# A nanobody against a Frankiaceae carrier domain

Target, a carrier domain-containing protein from Frankiaceae: MSQQVEDIEIFIIDIVSQRLEVPVEEIPSDAAIGSFGIDSFGAVEIAVALKNTYDVLFVAGEIGVDFTIADIAELAVEKLAQPVDVGA

Starting nanobody: QVQLQESGGGLVQAGGSLRLSCAASGYTVSDLRNGWYRQAPGKEREFVAAIFRSGSTLYADSVKGRFTISRDNAKNTVYLQMNSLKPEDTAVYYCAALDFDEGLLIYWGQGTQVTVSS

Structure prediction before any mutation:
């Protein structure tokens, strides 16, 4: 996992920790955000925080409550990164 | 070595259906993010659908409700079920696997032509 993905995961975990008032250690990166209390409004808050810090733009509703923090971080990196294409 | 091989493209009338397959080798399809992209003549390649490692899915607005991405781990294959096809869906469809281990590395298939006639 790239440093960029890991950095964004940590950032999202901090947002979720503050919103839910739980320690960062209790926030799984591999479970759906809806499963530990983030609703659609919380998903918007995460998207706004990512826009403000990383200048990543999400389409409305793009981040579903069925997404994991890892999914969101990977999607953010996909929007930010210059990919290395193989096999095209 | 990661390889992706698309199949299932062809000519279909508007309103019809096609199912694209992407046979993967060199990795397990649940270990990477997989997706479908398409490129119409004179246009840039655009996102169609993704299935994340978690199994969550994402669709471009233009295909929501008509297309379904899925995977079969036993066959190591990713699918795109395309229903209610429109002439604007005409494009070369590419399967992709995205690896985030060290930056972003995208493995592409060779593409399969889908042509939707009115």
């Amino acid at each position: 996992m790239s440093q960029q993905v890991e950095d964004i995961e940590i950032f999202i975990i901090d947002i979720v920790s503050q919103r839910l008032e739980v320690p960062v250690e209790e926030i799984p990166s591999d479970a759906a955000i809806g499963s530990f209390g983030i609703d659609s409004f919380g998903a918007v808050e995460i998207a706004v925080a990512l826009k403000n810090t990383y200048d990543v733009l999400f389409v409305a509703g793009e981040i579903g409550v069925d997404f994991t923090i890892a999914d969101i971080a990977e999607l953010a990196v996909e929007k930010l990164a210059q990919p290395v294409d193989v096999g095209a | 070595q990661v390889q992706l091989q698309e199949s299932g493209g062809g000519l279909v009338q508007a309103g019809g259906s096609l199912r694209l397959s992407c046979a993967a080798s060199g990795y397990t399809v649940s270990d990477l993010r997989n997706g479908w992209y398409r490129q119409a003549p004179g246009k840039e390649r655009e996102f169609v659908a993704a299935i994340f490692r978690s199994g969550s899915t994402l669709y471009a607005d233009s295909v929501k409700g008509r297309f379904t991405i899925s995977r079969d781990n036993a066959k190591n294959t990713v699918y795109l079920q395309m229903n209610s096809l429109k002439p604007e869906d005409t494009a070369v469809y590419y399967c992709a696997a995205l690896d985030f281990d060290e930056g972003l590395l995208i493995y592409w298939g060779q593409g399969t032509q889908v042509t939707v006639s009115s």

Residues are numbered sequentially along each chain, with no antibody numbering scheme. All structures and binding effects here are computed, and none is measured.

The site has an acidic helical face, carrying target D71, E74 and E78 beside the nonpolar F67, L75 and V77. In the starting design, nanobody CDR2 lies against this face, and R33 of CDR1 forms a salt bridge with target E78. CDR3 reaches both ends of the target chain, touching M1 and S2 and pairing backbone to backbone with V84 and V86 in the tail.

Mutations are always in the nanobody. Each variant is built on, and compared with, the best design so far, called the working design.

## The helical face and the chain ends

Here is the call for F52→Y, S54→Y and D101→S: predicted binding is up. F52 rested on target F67, D71 and L75. Tyrosine gives up F67 but reaches E74, and its hydroxyl allows a hydrogen bond to E78. Y54 replaces a serine hydrogen bond to target D71 with a backbone one and spreads over D30, T68, A70 and D71. S101 loses the aspartate's bonds to target M1 and S2.

Nearby, nanobody R53 and G55 gain backbone bonds to target D71, while Y37, S56 and L58 lose contacts with target E78, D66 and L75, respectively. Broader coverage of the helix plausibly outweighs the losses, though no mutation is isolated. This becomes the working design.

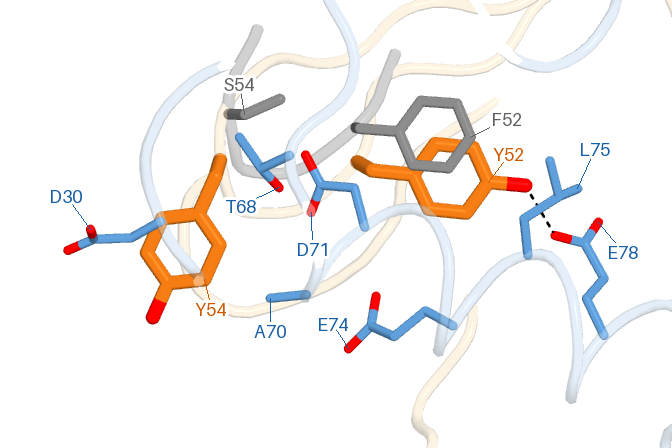
F52→Y and S54→Y near target D30, D71, E74 and E78, with old side chains gray, new ones orange and target residues blue. Throughout, dashed lines are the polar contacts of just the one model drawn; the text follows the consensus of the predictions, so the two can differ.

The effect of S101→E and L104→V on predicted binding is positive. Serine only grazed target S2, whereas the longer glutamate hydrogen-bonds to the M1 backbone. V104 keeps leucine's contacts with target A81 and P83 and its backbone pairing with V84. Nanobody Y52 also regains target F67, and contact with target D85 shifts from I106 to W108. The restored link to the N-terminus may be what helps. Both mutations are carried forward.

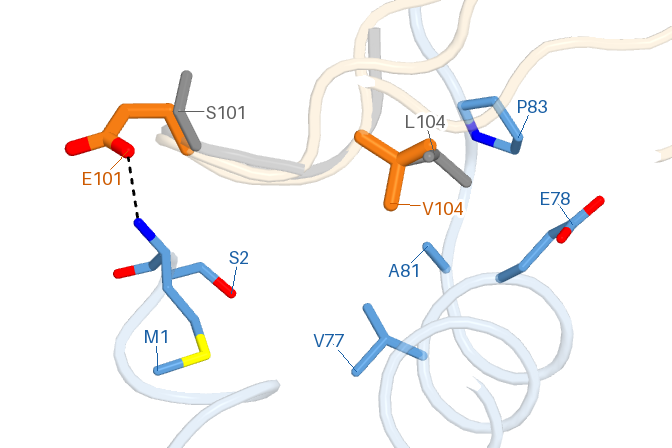
S101→E and L104→V near target M1, S2, A81 and P83.

Y54→R with L105→Y appears to impair modelled binding severely. No reliable complex is predicted, so only the old contacts can guide us. Arginine might seem suited to target D30 and D71, but it removes the ring that lay across them, while tyrosine adds bulk where leucine met target V84 and V86. Both are dropped.

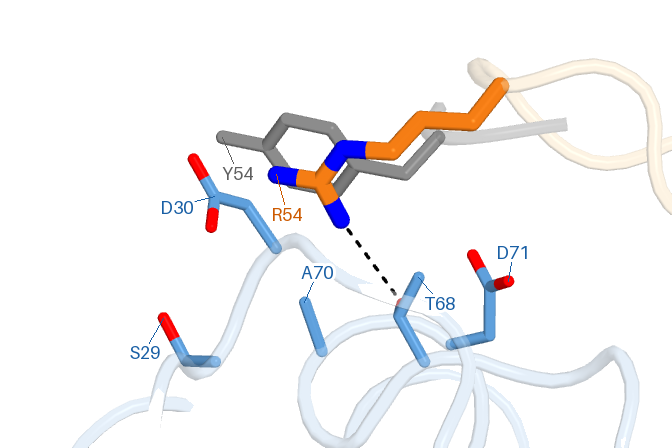
Y54→R near target D30, T68, A70 and D71.

For Y52→Q and L58→F, the call is that predicted binding is sharply down, with no dependable placement of the nanobody. Glutamine can hydrogen-bond but lacks the ring that covered target F67, D71, E74 and L75. Phenylalanine may crowd the spot where leucine touched target E62.

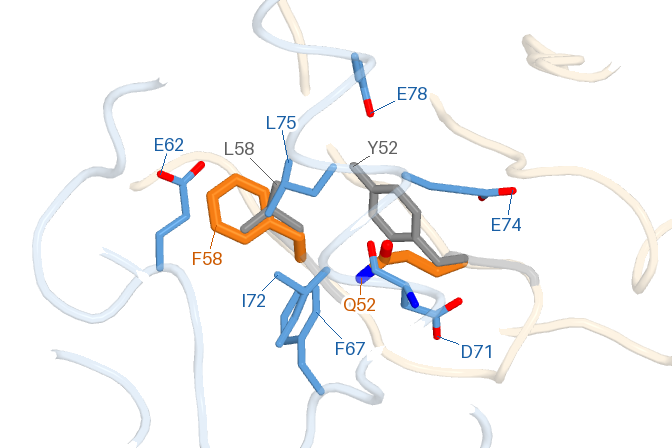
Y52→Q and L58→F, laid onto the working design's pose, near target E62, F67, L75 and E78.

The effect of F100→H and V104→A on computed binding is strongly negative, and the complex is uncertain. F100 lay on target V5, V77, E74 and E78, a surface that probably suits a greasy ring better than polar histidine. Alanine offers less to target A81 and P83 than valine did.

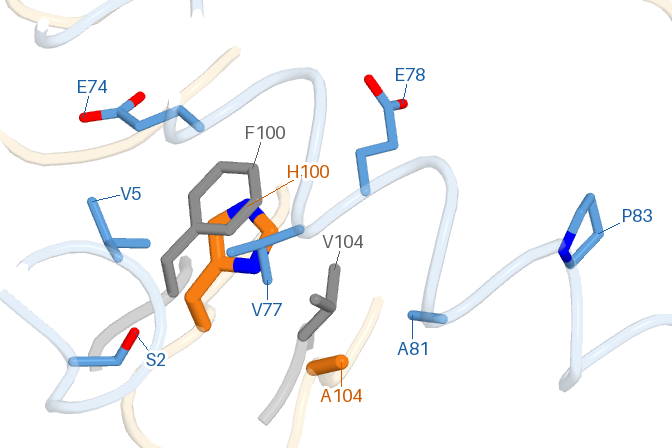
F100→H and V104→A near target V5, V77, A81 and P83.

## Around target D71 and along the tail

R53→Y with S56→R appears to weaken predicted binding greatly, leaving no trustworthy pose. Tyrosine cannot keep the salt bridge from R53 to target E74. S56 was tucked against target F67, hydrogen-bonding to D71 and the T68 backbone, and arginine is probably too large there despite its complementary charge.

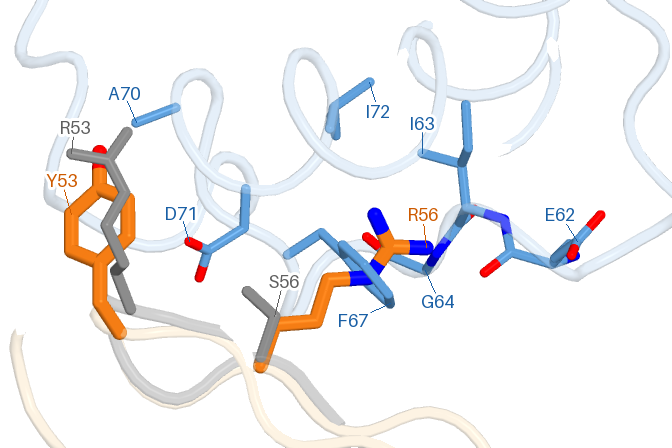
R53→Y and S56→R, placed on the working design's pose, near target F67, A70 and D71.

Here is the call for R33→H and Y54→N: predicted binding is far down, and no convincing complex forms. Histidine, shorter and mostly neutral, is a poor substitute in the salt bridge to target E78. Asparagine likely covers less of target D30, T68 and A70 than tyrosine.

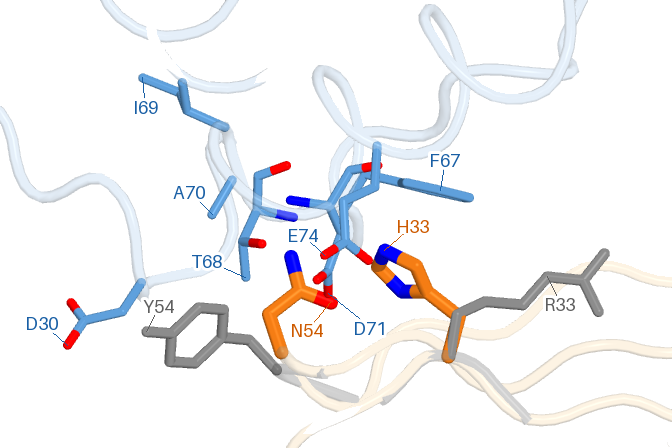
R33→H and Y54→N, overlaid on the working design's pose, near target D30, A70, D71 and E74.

The effect of T57→L and I106→A on predicted binding is positive. Position 57 only brushes target F67, before and after. A106 loses isoleucine's contact with target P83 but keeps the backbone pairing with V84 and V86, which suggests that the main chain matters most here. Contact with target F67 passes from nanobody Y52 to L58. These contacts do not clearly explain the gain. Both mutations join the working design.

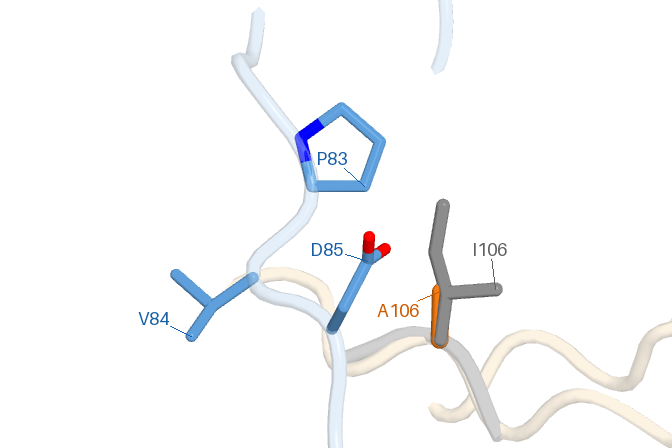
I106→A beside target P83, V84 and D85.

S56→N with L57→I appears to impair modelled binding. Asparagine adds a hydrogen bond to the target D66 backbone but loses serine's side-chain bond to D71, possibly a poor trade. I57 stays peripheral. Elsewhere, nanobody L58 gains target L75, E101 exchanges its bond to target M1 for one to S2, and L105 loses target V84. Neither mutation is kept.

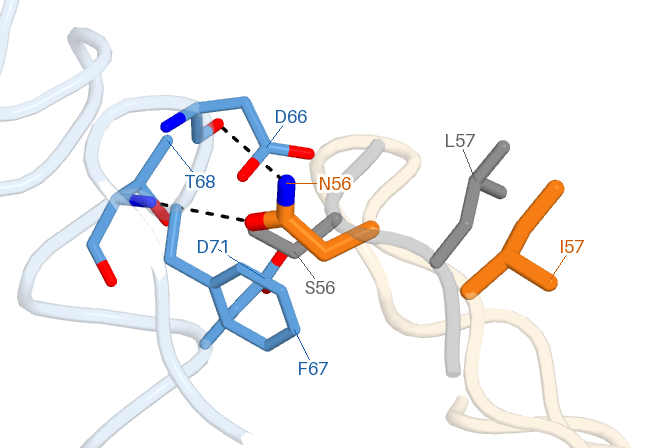
S56→N and L57→I near target D66, F67, T68 and D71.

The call for Y52→R and S56→N is that predicted binding is far down, with no reliable pose. N56 still allowed a defined complex in the previous variant, so suspicion falls on R52. It brings a favorable charge but removes the ring that lay over target D71, E74 and L75.

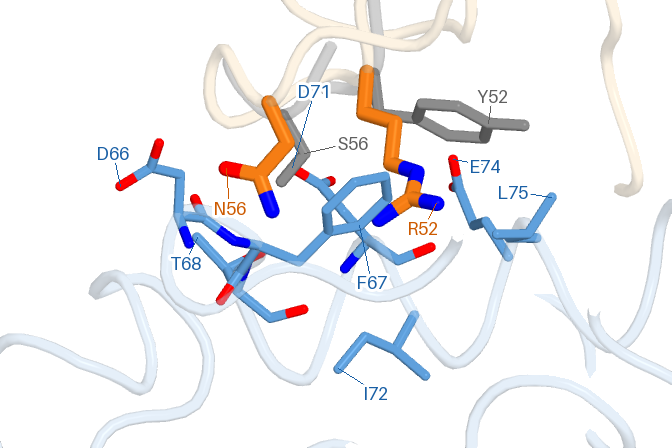
Y52→R and S56→N, laid onto the working design's pose, near target T68, D71, E74 and L75.

The effect of R53→T and L58→Y on computed binding is strongly negative, and the nanobody's position is unresolved. Threonine forfeits the salt bridge to target E74. Tyrosine may fit poorly where leucine met target E62 and F67.

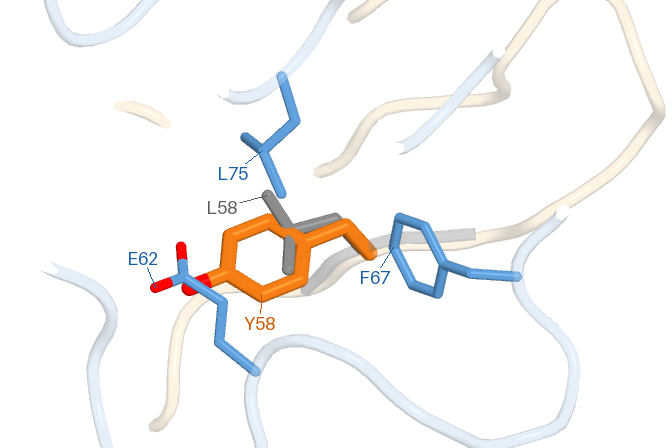
L58→Y, placed on the working design's pose, near target E62, F67 and L75.

## Positions 52 and 100 and their neighbours

Y52→H with F100→Y appears to damage predicted binding badly, giving no credible complex. Both keep a ring. However, histidine may fall short of target E78, and tyrosine brings a hydroxyl toward the nonpolar patch at target V5 and V77.

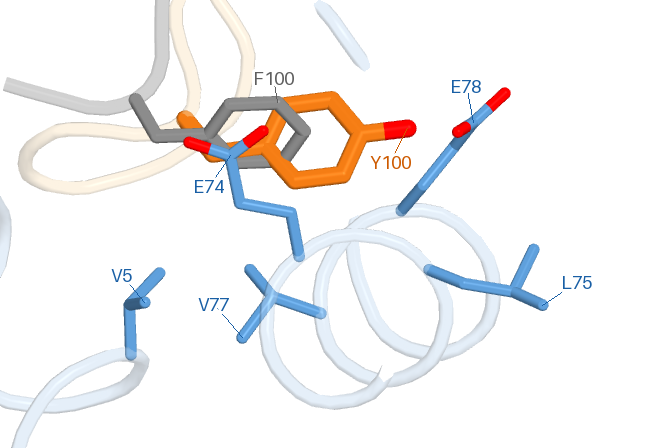
F100→Y, overlaid on the working design's pose, near target V5, E74, V77 and E78.

Here is the call for S56→I and F100→R: predicted binding is steeply down, and the pose is unreliable. Isoleucine has no hydroxyl for target T68 and D71. Arginine puts a charge where phenylalanine covered target V5 and V77, and the nearby glutamates may not compensate.

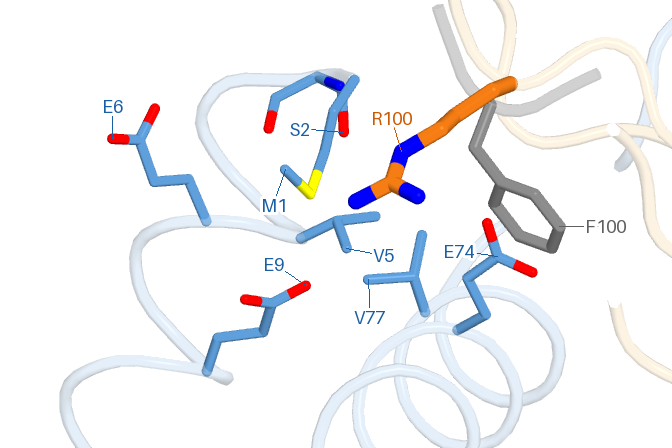
F100→R, laid onto the working design's pose, near target V5, E9, E74 and V77.

The effect of G55→E, S56→A and F100→M on modelled binding is strongly negative. E55 gains a backbone bond to target D71 but brings another acid to an acidic face. A56 still touches target F67 and D71, without serine's hydroxyl bonds. M100 keeps target V5, E74 and V77 but loses E78 and part of the backbone bonding to S2. Nanobody L58 also leaves target E62. Any of these changes could contribute.

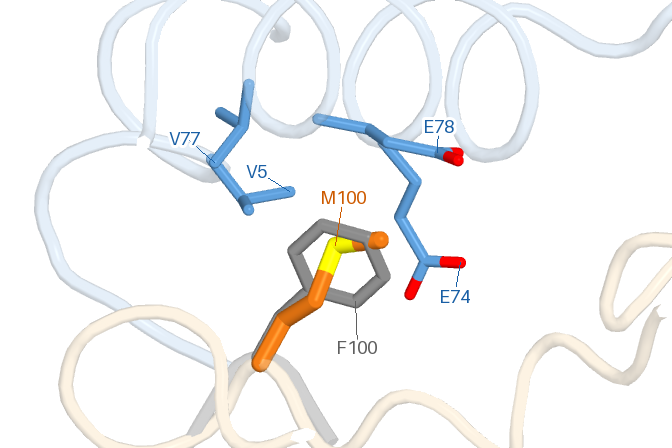
F100→M near target V5, E74, V77 and E78.

Y52→H with Y54→R appears to reduce predicted binding drastically, again without a dependable pose. The variant removes both tyrosines that spread around target D71, and basic side chains seem unable to replace that coverage.

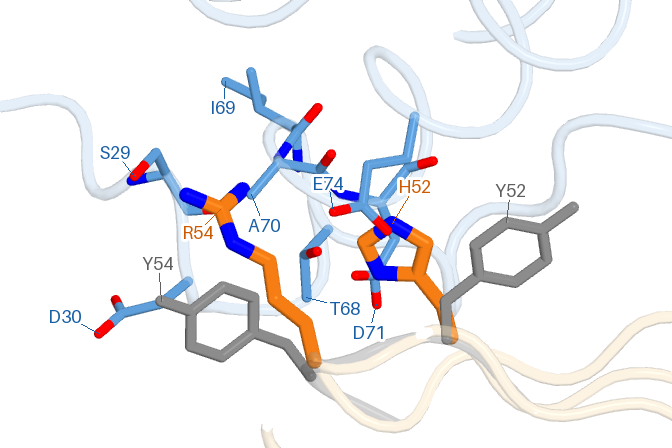
Y52→H and Y54→R, placed on the working design's pose, near target D30, A70, D71 and E74.

## The flanks of the helical face

For G103→H and V104→N, the call is that predicted binding is far down. Position 103 stays marginal, skimming target V84 instead of S2. N104 retains the backbone pairing with target V84 but loses A81 and P83, consistent with a preference for nonpolar side chains. Nanobody L98 picks up target P83, while R53 loses its backbone bond to target D71, and Y54 and L58 lose target T68 and E62, respectively.

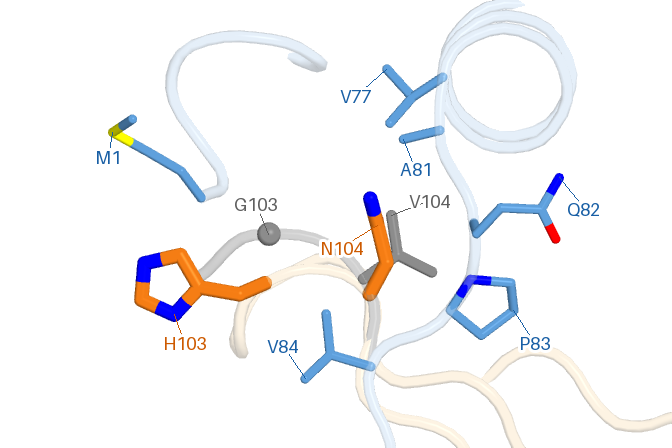
G103→H and V104→N near target A81, P83 and V84.

The effect of Y52→L and L98→I on computed binding is strongly negative. Leucine touches target F67 and D71 but gives up E74, L75 and the hydrogen bond to E78. I98 still rests on target E78, so position 52 is the likelier cause. New contacts from nanobody R33 to target E78 and from L58 to target L75 do not make up the loss.

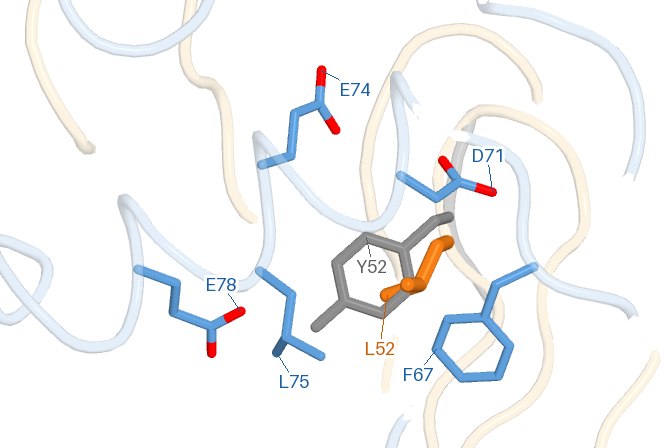
Y52→L near target F67, D71, E74, L75 and E78.

Y54→S with L58→Y appears to impair predicted binding heavily, and the complex is doubtful. Restoring the starting serine removes the ring over target D30, T68 and A70. Position 58 again places a ring beside target E62 and F67, though that change is never tested alone.

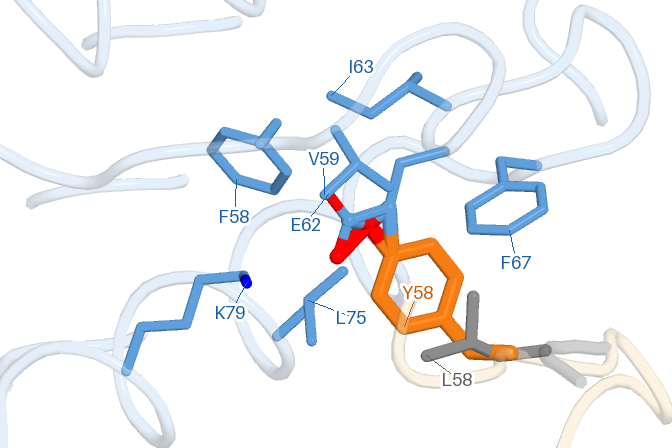
L58→Y near target E62, F67 and L75.

Here is the call for F100→E, V104→A and Y107→I: predicted binding is far down, with no settled pose. Glutamate probably repels target E74 and E78. Alanine trims the side chain facing target A81 and P83, and isoleucine replaces the ring on target V86.

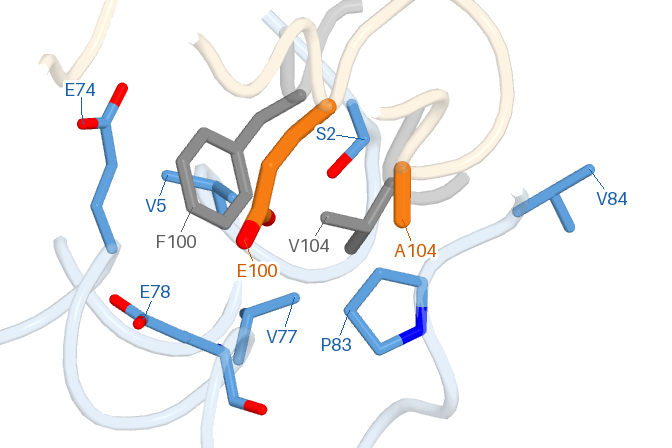
F100→E and V104→A, overlaid on the working design's pose, near target E74, V77, E78 and P83.

## The whole interface

The best design carries F52→Y, S54→Y, T57→L, D101→E, L104→V and I106→A. Its predicted binding is far better than the starting design's, and its interface is modelled with confidence.

Final nanobody: QVQLQESGGGLVQAGGSLRLSCAASGYTVSDLRNGWYRQAPGKEREFVAAIYRYGSLLYADSVKGRFTISRDNAKNTVYLQMNSLKPEDTAVYYCAALDFEEGVLAYWGQGTQVTVSS

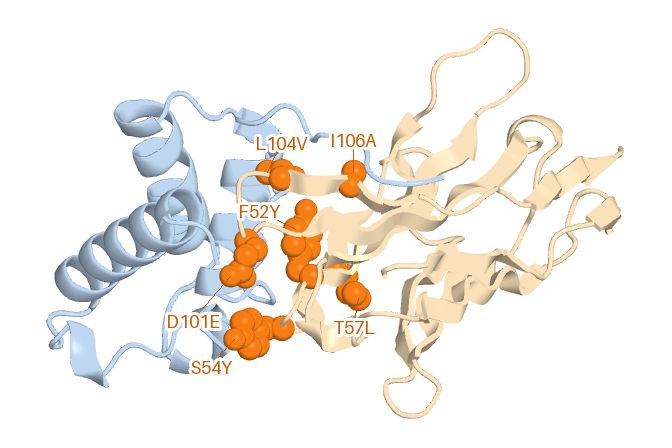
The final complex, with the target pale blue, the nanobody pale orange and the side chains that differ from the start as orange spheres.

Because every variant combines mutations, the preferences at single positions are inferences. On the helical face, the predictions favor nanobody R33 and R53 paired with target E78 and E74, and tyrosines at 52 and 54 spread around target D71. They also favor a small hydroxyl-bearing serine at 56 and leucine at 58.

In CDR3, they favor phenylalanine at 100 over target V5 and V77, glutamate at 101 reaching target M1, and valine at 104 against target A81 and P83. Nanobody residues 104 to 108 follow the target's tail, where backbone pairing lets alanine suffice at 106.

The predictions argue against removing the arginines or tyrosines, replacing S56 or F100, putting a ring at 58, or making 104 tiny or polar. Although the target is acidic, every variant that adds an arginine is predicted to bind much worse, so fit appears to matter more than extra positive charge.